The target is a cytoplasmic protein.

Target sequence: MEFDYSLDFKHIDFRSSPELYRVGKGEQGVLLVEPYKSEILPYWRFKTPEIAKESSEKIYELFLNYLEQDDFVGADMARKFLQMGYTRSRRYANHKSGRKYKANPQKAGSEEAEKQARKEVLPLEVDPVKAESAAIFKEKWTLAKTNEKYLQLMKKHRQMYEQAK

Starting binder: MEDIDFDLSDVPSDATPEEKKELRKRIVREVLAVKPNPTQEELNIILVRAFQRLLEEGELDEDQLFIVFEAFSAILYSFNYLSLLQ

Folding the sequences together gives this model.
């Protein structure tokens, strides 16, 4: 079931009302799902491998604590922040120069030229610092998303609240 | 739904509370220039998609991204986004 962007997020405490939570795809909900966003975001950092290690370990600790409390929404939010750490760090590792395109699409002379410029991506340059940070987040994200209790709680949540139509 | 590509590269990494307020106003104005009178769901989708693109493109540094994250969240939580333009 898709993530529900129509909810009045300002007035929802998802710890008290987990039935309103939808897992969705990827990192959907990281901007919106309280109180977990505010509990996790202060620890989300990725600038260096040392910082990424501290961040991923703290967020994984929160993930395990949420699981211990049978708090599926909290655990899923922590998993999403670990995934977001990987996504963000992986991107920088692949484009060290900061320039993604061979030619600037905004300076193309037509819509067709702009579309072509967007397809002509510069070769990947490995940034060792970013690549190491990405691997650190990927390791913890993988541990979270394959955790047996997490998967059991996710199945239960989907059966209870994401079934039907 | 119209996708909006924000150019937020000029956001200060050490933005003050006043600069954060101006950032929220700027983001709302840019949305309204593309889609006047969005519903709450339309606004939420526009900003969530824009944030995902900013996350994946990686042009913002860590401090800038954190500030932008908080700005988008504040707009999504305002419920009356027009009040942010005062």
């Amino acid at each position: 079931m898709e993530f529900d962007y129509s909810l009045d997020f300002k007035h929802i405490d998802f710890r008290s009302s987990p039935e309103l939570y939808r897992v969705g795809k990827g990192e959907q909900g990281v901007l919106l799902v309280e109180p977990y966003k505010s509990e996790i975001l202060p620890y989300w950092r990725f600038k260096t491998p040392e910082i990424a290690k501290e961040s991923s370990e703290k967020i994984y600790e929160l993930f395990l604590n949420y699981l211990e409390q049978d708090d599926f929404v909290g655990a899923d939010m922590a998993r999403k922040f670990l995934q977001m750490g990987y996504t963000r760090s992986r991107r920088y590792a692949n484009h060290k120069s900061g320039r993604k395109y061979k030619a600037n699409p905004q300076k193309a002379g037509s819509e067709e030229a702009e579309k072509q410029a967007r397809k002509e991506v510069l070769p990947l340059e490995v940034d060792p610092v970013k690549a190491e940070s990405a691997a650190i987040f990927k390791e913890k994200w993988t541990l979270a998303k394959t955790n047996e209790k997490y998967l059991q709680l996710m199945k239960k949540h989907r059966q209870m609240y994401e079934q039907a139509k | 739904m119209e996708d909006i590509d924000f150019d937020l590269s000029d956001v200060p990494s050490d933005a003050t509370p006043e600069e954060k307020k101006e950032l929220r106003k700027r983001i709302v104005r840019e949305v309204l220039a593309v889609k006047p009178n969005p519903t709450q769901e339309e606004l939420n989708i526009i900003l969530v998609r824009a944030f995902q693109r900013l996350l994946e493109e990686g042009e913002l540094d860590e401090d800038q991204l954190f500030i932008v994250f908080e700005a988008f969240s504040a707009i999504l939580y305002s419920f009356n986004y027009l009040s942010l333009l005062q």

All structures and binding outcomes here are computed predictions, with no experimental measurements behind them.

Q: Classify the effect of changing the binder's leucine 65 to glutamate on predicted affinity: enhancing, neutral, or detrimental?

A: Strongly detrimental, as modelled, so the starting binder remains the running best. Leu65, in helix 3, rests against the target's Trp44, Phe46 and Arg88. The variant cannot be placed reliably on the target, probably because a charge is costly to bury beside those rings.

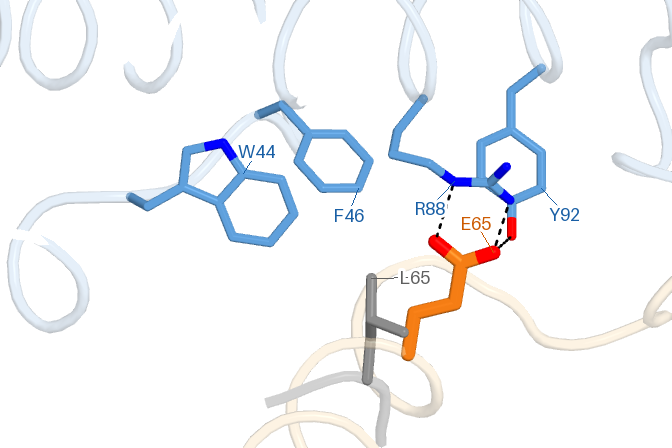
Leucine 65 to glutamate, with the old side chain gray, the new one orange, and target Trp44, Phe46, Arg88 and Tyr92 blue. In every panel, a dashed line is a polar contact in that particular model; some don't hold up in repeat predictions, and the text doesn't count them.

Q: State whether glutamine 52 to glutamate, with tyrosine 77 to serine, is favourable or unfavourable for binding.

A: Predicted unfavourable, and neither is kept. Binder position 52 loses its hydrogen bond to target Glu27, which may repel another acid. Ser77 hydrogen-bonds to target Lys37 but gives up the tyrosine's contacts with Lys10, Leu32 and Glu34. The binder also shifts, and either change could be responsible.

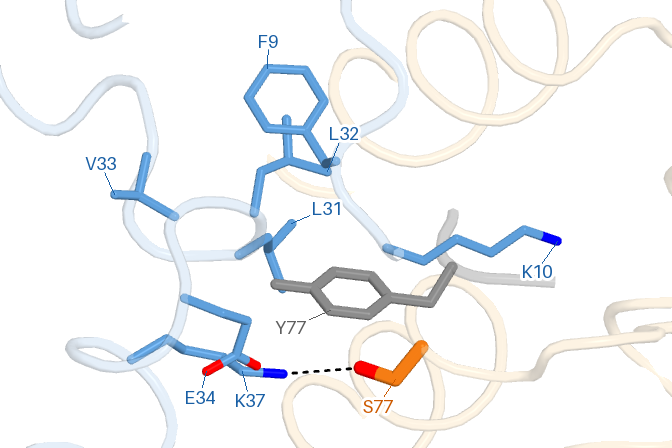
Tyrosine 77 to serine, near target Lys10, Leu32, Glu34 and Lys37.

Q: Could you let me know whether leucine 60 to tryptophan is likely to hurt the interaction?

A: No, predicted binding stays about the same, and leucine is retained. This binder loop residue hydrogen-bonds to target Arg88 through its backbone, and the variant adds a similar bond to Tyr92. The side chain therefore seems to matter little.

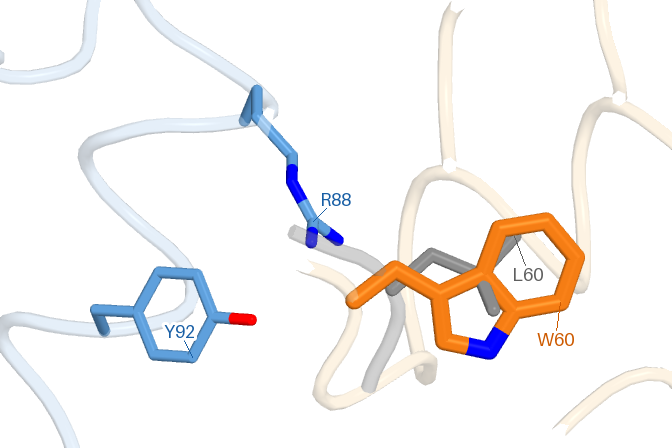
Leucine 60 to tryptophan, with target Arg88 and Tyr92.

Q: How would binding shift if the binder took on leucine 76 to phenylalanine?

A: It is expected to weaken, so the running best stands. Leu76, in helix 3, touches target Leu31 and Leu32, whereas phenylalanine keeps only Leu32. A branched side chain may fit this pair better than a flat ring.

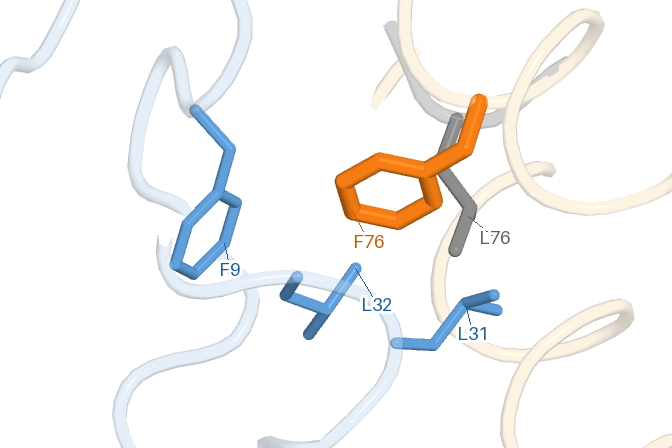
Leucine 76 to phenylalanine, beside target Phe9, Leu31 and Leu32.

Q: Classify asparagine 44 to glutamate, with phenylalanine 51 to valine: enhancing, neutral, or detrimental?

A: Predicted to be strongly detrimental, and both are dropped. In the binder's helix 2, Asn44 hydrogen-bonds to the backbone of target Tyr5, while Phe51 lies against target Leu31. The variant has no dependable bound arrangement. Losing the amide's hydrogen-bond donor or the ring's bulk could each account for this.

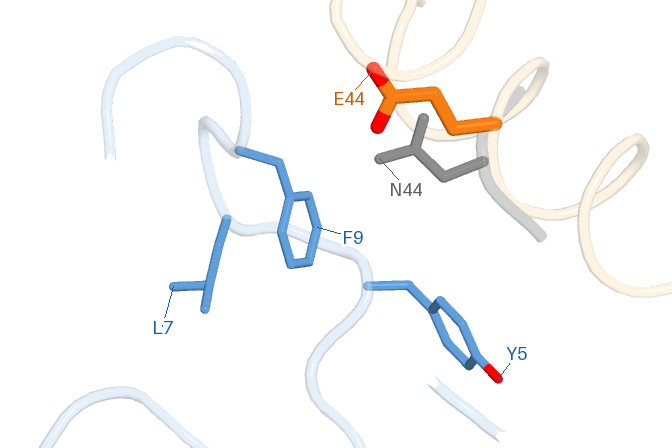
Asparagine 44 to glutamate, with the variant laid onto the earlier pose near target Tyr5, Leu7 and Phe9.

Q: State whether isoleucine 45 to valine, with aspartate 61 to glutamate, is favourable or unfavourable.

A: Neither; it looks neutral in the prediction and is not carried forward. Valine preserves the isoleucine's contact with target Tyr5, and either acid at binder position 61 only grazes target Arg88.

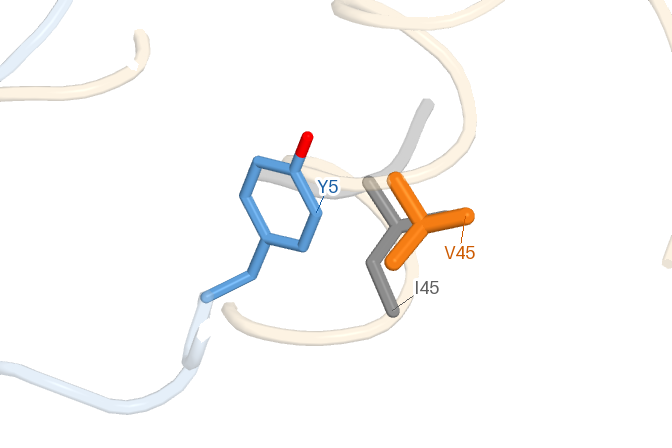
Isoleucine 45 to valine, beside target Tyr5.

Q: Could you tell me whether phenylalanine 66 to arginine is likely to hurt the interaction?

A: No, it is predicted to help greatly, and this becomes the running best. Like phenylalanine, Arg66 in helix 3 lies against target Leu41 and Arg45, but it also hydrogen-bonds to the backbone of Leu41 and Trp44. Nearby, binder Asp63 gains a salt bridge to target Lys47. These bonds apparently outweigh placing a positive charge near Arg45.

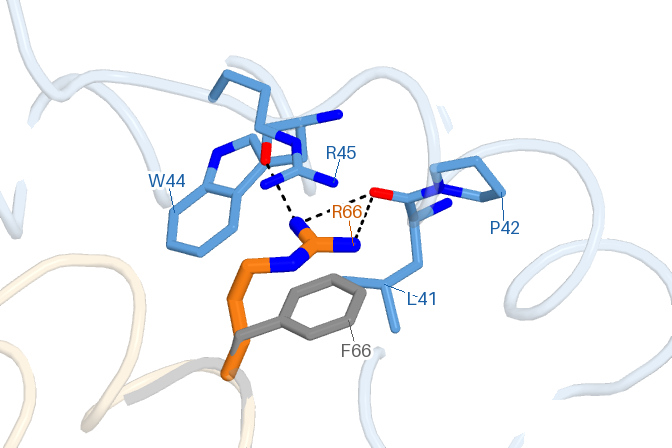
Phenylalanine 66 to arginine, with target Leu41, Pro42, Trp44 and Arg45.

Q: How would binding shift with glutamate 57 to tyrosine and arginine 66 to glutamine?

A: It is expected to weaken sharply, so neither is kept. Binder Tyr57 reaches target Tyr101, Pro105, Gln106 and Arg118, where glutamate only brushed Arg91. Binder Gln66 touches target Trp44 but loses both of arginine's backbone bonds. That loss may outweigh the new contacts, though this step cannot separate the changes.

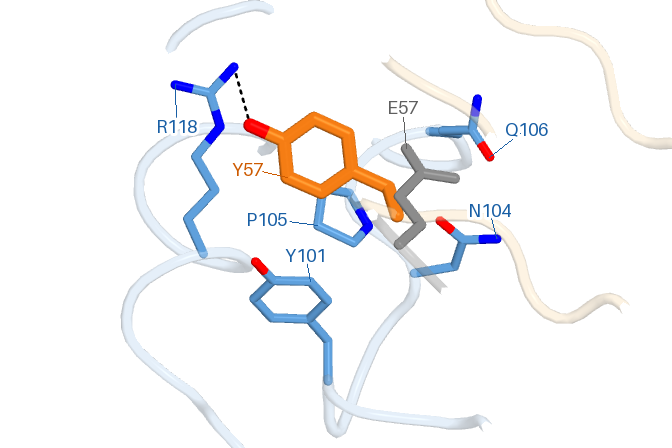
Glutamate 57 to tyrosine, with the old binder laid onto the new pose near target Tyr101, Pro105, Gln106 and Arg118.

Q: Classify phenylalanine 79 to glutamate: enhancing, neutral, or detrimental?

A: Neutral, as computed, leaving the running best unchanged. This loop phenylalanine has no consistent target contact, whereas glutamate meets target Lys10 and hydrogen-bonds to His11. Binder Arg66 meanwhile loses its packing against target Leu41, which may offset any gain.

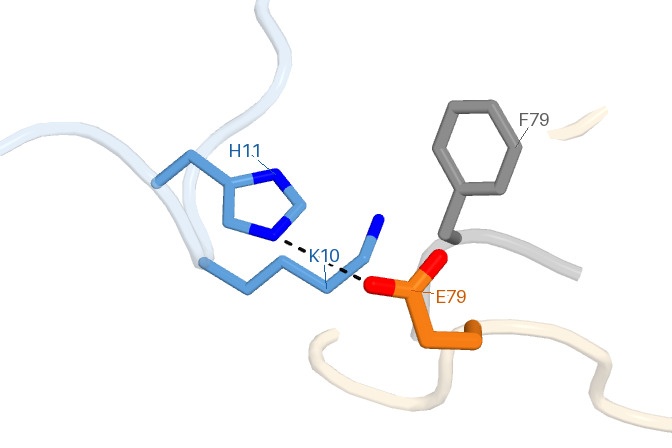
Phenylalanine 79 to glutamate, near target Lys10 and His11.

Q: State whether valine 48 to tyrosine is favourable or unfavourable for binding.

A: Predicted favourable, and it joins Arg66 in the running best. From helix 2, valine reaches only target Tyr5, while tyrosine extends to Glu27 and Gln28 as well. The ring plausibly covers surface that the short side chain leaves open.

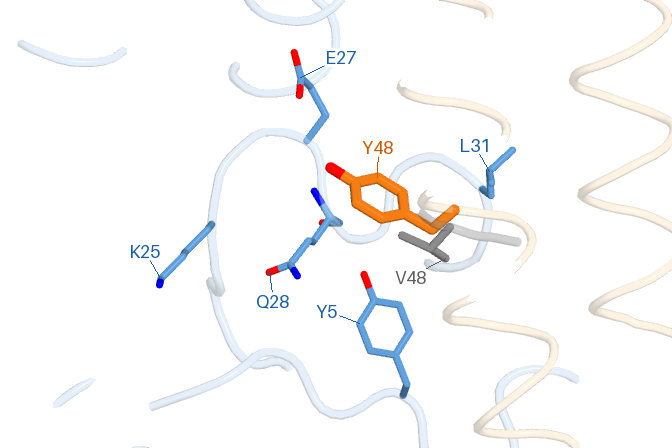
Valine 48 to tyrosine, with target Tyr5, Glu27, Gln28 and Leu31.

Q: Could you let me know whether isoleucine 45 to phenylalanine, with tyrosine 48 to methionine, is likely to hurt?

A: Yes, predicted binding suffers badly, and both are discarded. Both positions still touch target Tyr5, but methionine trades Glu27 and Gln28 for Gly29, Val30 and Leu31. Binder Gln52 also loses its bond to target Glu27. Leaving that patch may be the cost, although the bulkier Phe45 could contribute.

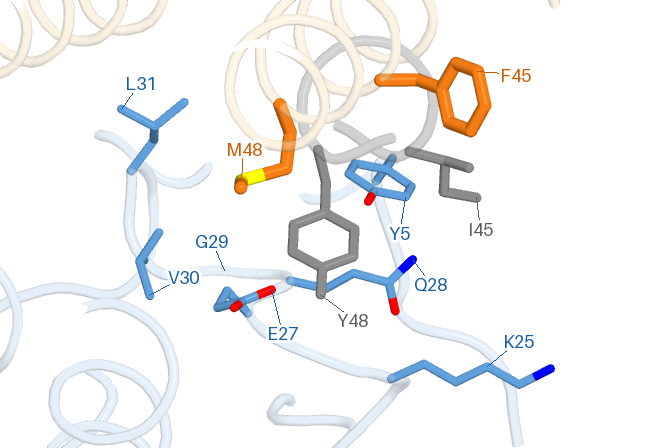
Tyrosine 48 to methionine and isoleucine 45 to phenylalanine, near target Tyr5 and Glu27 through Leu31.

Q: How would binding shift if the binder took on arginine 66 to histidine?

A: It is not expected to shift much, and arginine stays. Histidine sits against target Leu41 and Trp44 and retains the hydrogen bond to Trp44's backbone. Phenylalanine and glutamine both lack that bond, suggesting it matters more than a full positive charge.

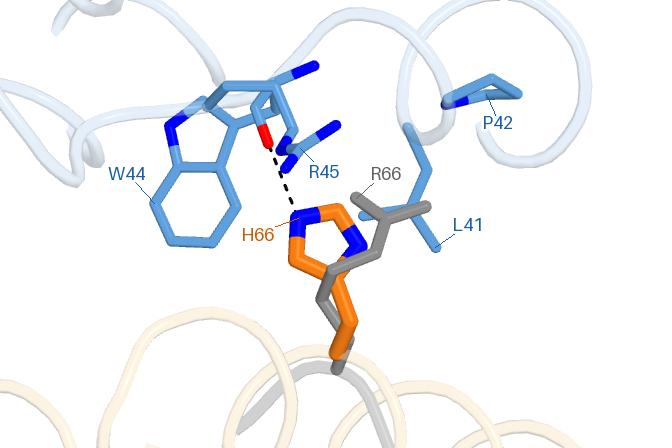
Arginine 66 to histidine, beside target Leu41, Trp44 and Arg45.

Q: Classify leucine 55 to phenylalanine: enhancing, neutral, or detrimental?

A: Strongly detrimental in the prediction, so leucine stays. Either side chain at this helix 2 position contacts target Trp44, Met84, Thr87 and Arg88, so the immediate partners do not explain the drop. The ring may wedge the surfaces apart, since binder Tyr48 loses target Glu27 and binder Phe69 loses target Met84.

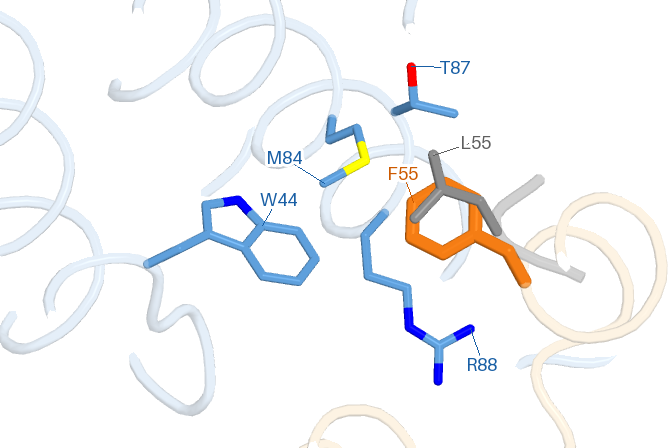
Leucine 55 to phenylalanine, among target Trp44, Met84, Thr87 and Arg88.

Q: State whether tyrosine 48 to arginine is favourable or unfavourable.

A: Predicted highly unfavourable, and tyrosine is retained. Arginine keeps target Tyr5 but loses Glu27 and Gln28, forming no salt bridge with the nearby acid. This site seems to reward a ring's packing over length or charge.

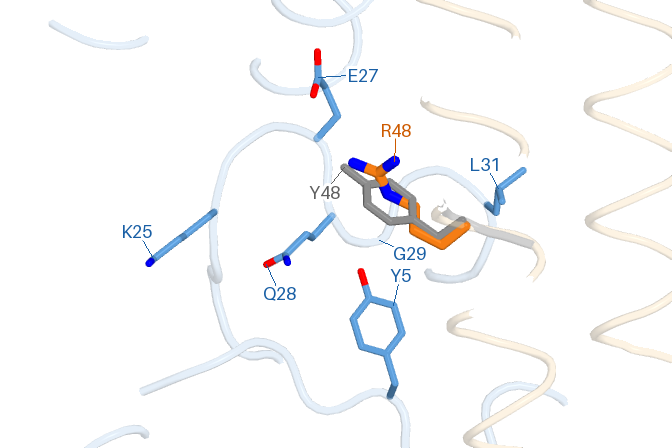
Tyrosine 48 to arginine, near target Tyr5, Lys25, Glu27 and Gln28.

Q: Could you tell me whether tyrosine 77 to histidine, with phenylalanine 79 to glutamate, is likely to hurt?

A: No, it is predicted to help, and both enter the running best. Histidine, in helix 3, preserves tyrosine's contacts with target Phe9, Lys10, Leu32 and Glu34, including the bond to Leu32's backbone. Glutamate settles against target Lys10, which phenylalanine only skims, and hydrogen-bonds to His11. Glu79 alone looks neutral in an earlier background, but His77 is never tried alone, so the credit belongs to the pair.

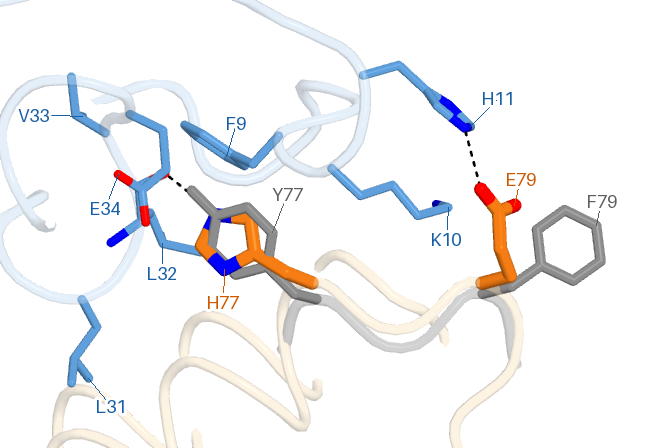
Tyrosine 77 to histidine and phenylalanine 79 to glutamate, with target Phe9, Lys10, His11, Leu32 and Glu34.

Q: How would binding shift with glutamate 62 to glutamine and histidine 77 to aspartate?

A: It is expected to weaken, and neither is adopted. Binder Gln62 keeps the hydrogen bonds to the backbone of target Phe46 and Lys47 but loses the salt bridge to Arg45. Binder Asp77 abandons the ring's contacts and pairs with target Lys37, close to the like-charged Glu34. Either change could explain the decline.

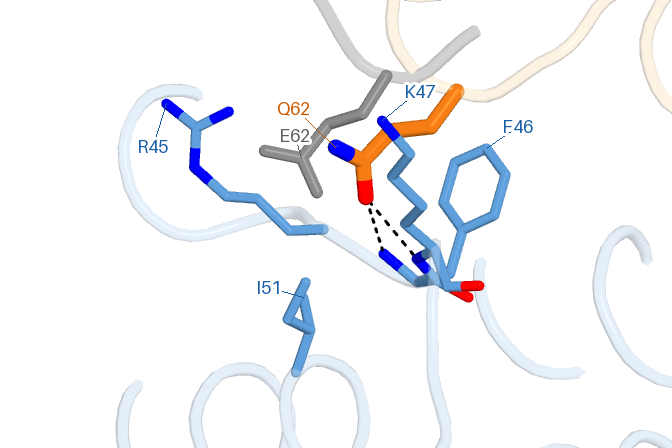
Glutamate 62 to glutamine, near target Arg45, Phe46 and Lys47.

The best design overall carries Tyr48, Arg66, His77 and Glu79. It is predicted to bind far better than the starting binder, with a confidently modelled interface.

Its sequence: MEDIDFDLSDVPSDATPEEKKELRKRIVREVLAVKPNPTQEELNIILYRAFQRLLEEGELDEDQLRIVFEAFSAILHSENYLSLLQ

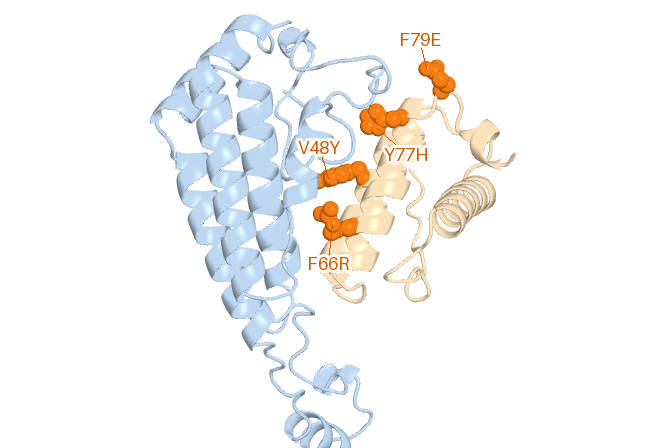
The whole final complex, with the target pale blue, the binder pale orange, and side chains that differ from the start as orange spheres.

Against this target, the predictions favour an interface carried by the binder's helices 2 and 3. At its centre are leucines at 55 and 65, against target Trp44 and Arg88, and binder Phe69, never varied, in a largely hydrophobic patch. Leucine at 76 suits target Leu31 and Leu32, while tyrosine at 48 spans target Tyr5, Glu27 and Gln28.

Around that core, they favour side chains that hydrogen-bond to the target's backbone, most clearly arginine or histidine at 66. Paired changes give less direct support for binder Asn44, Gln52 and Glu62, and for His77 together with Glu79. Positions 60 and 61 tolerate the changes tried. The predictions discourage an acid at 65, arginine at 48, and phenylalanine at 55 or 76, and probably also small side chains at 77.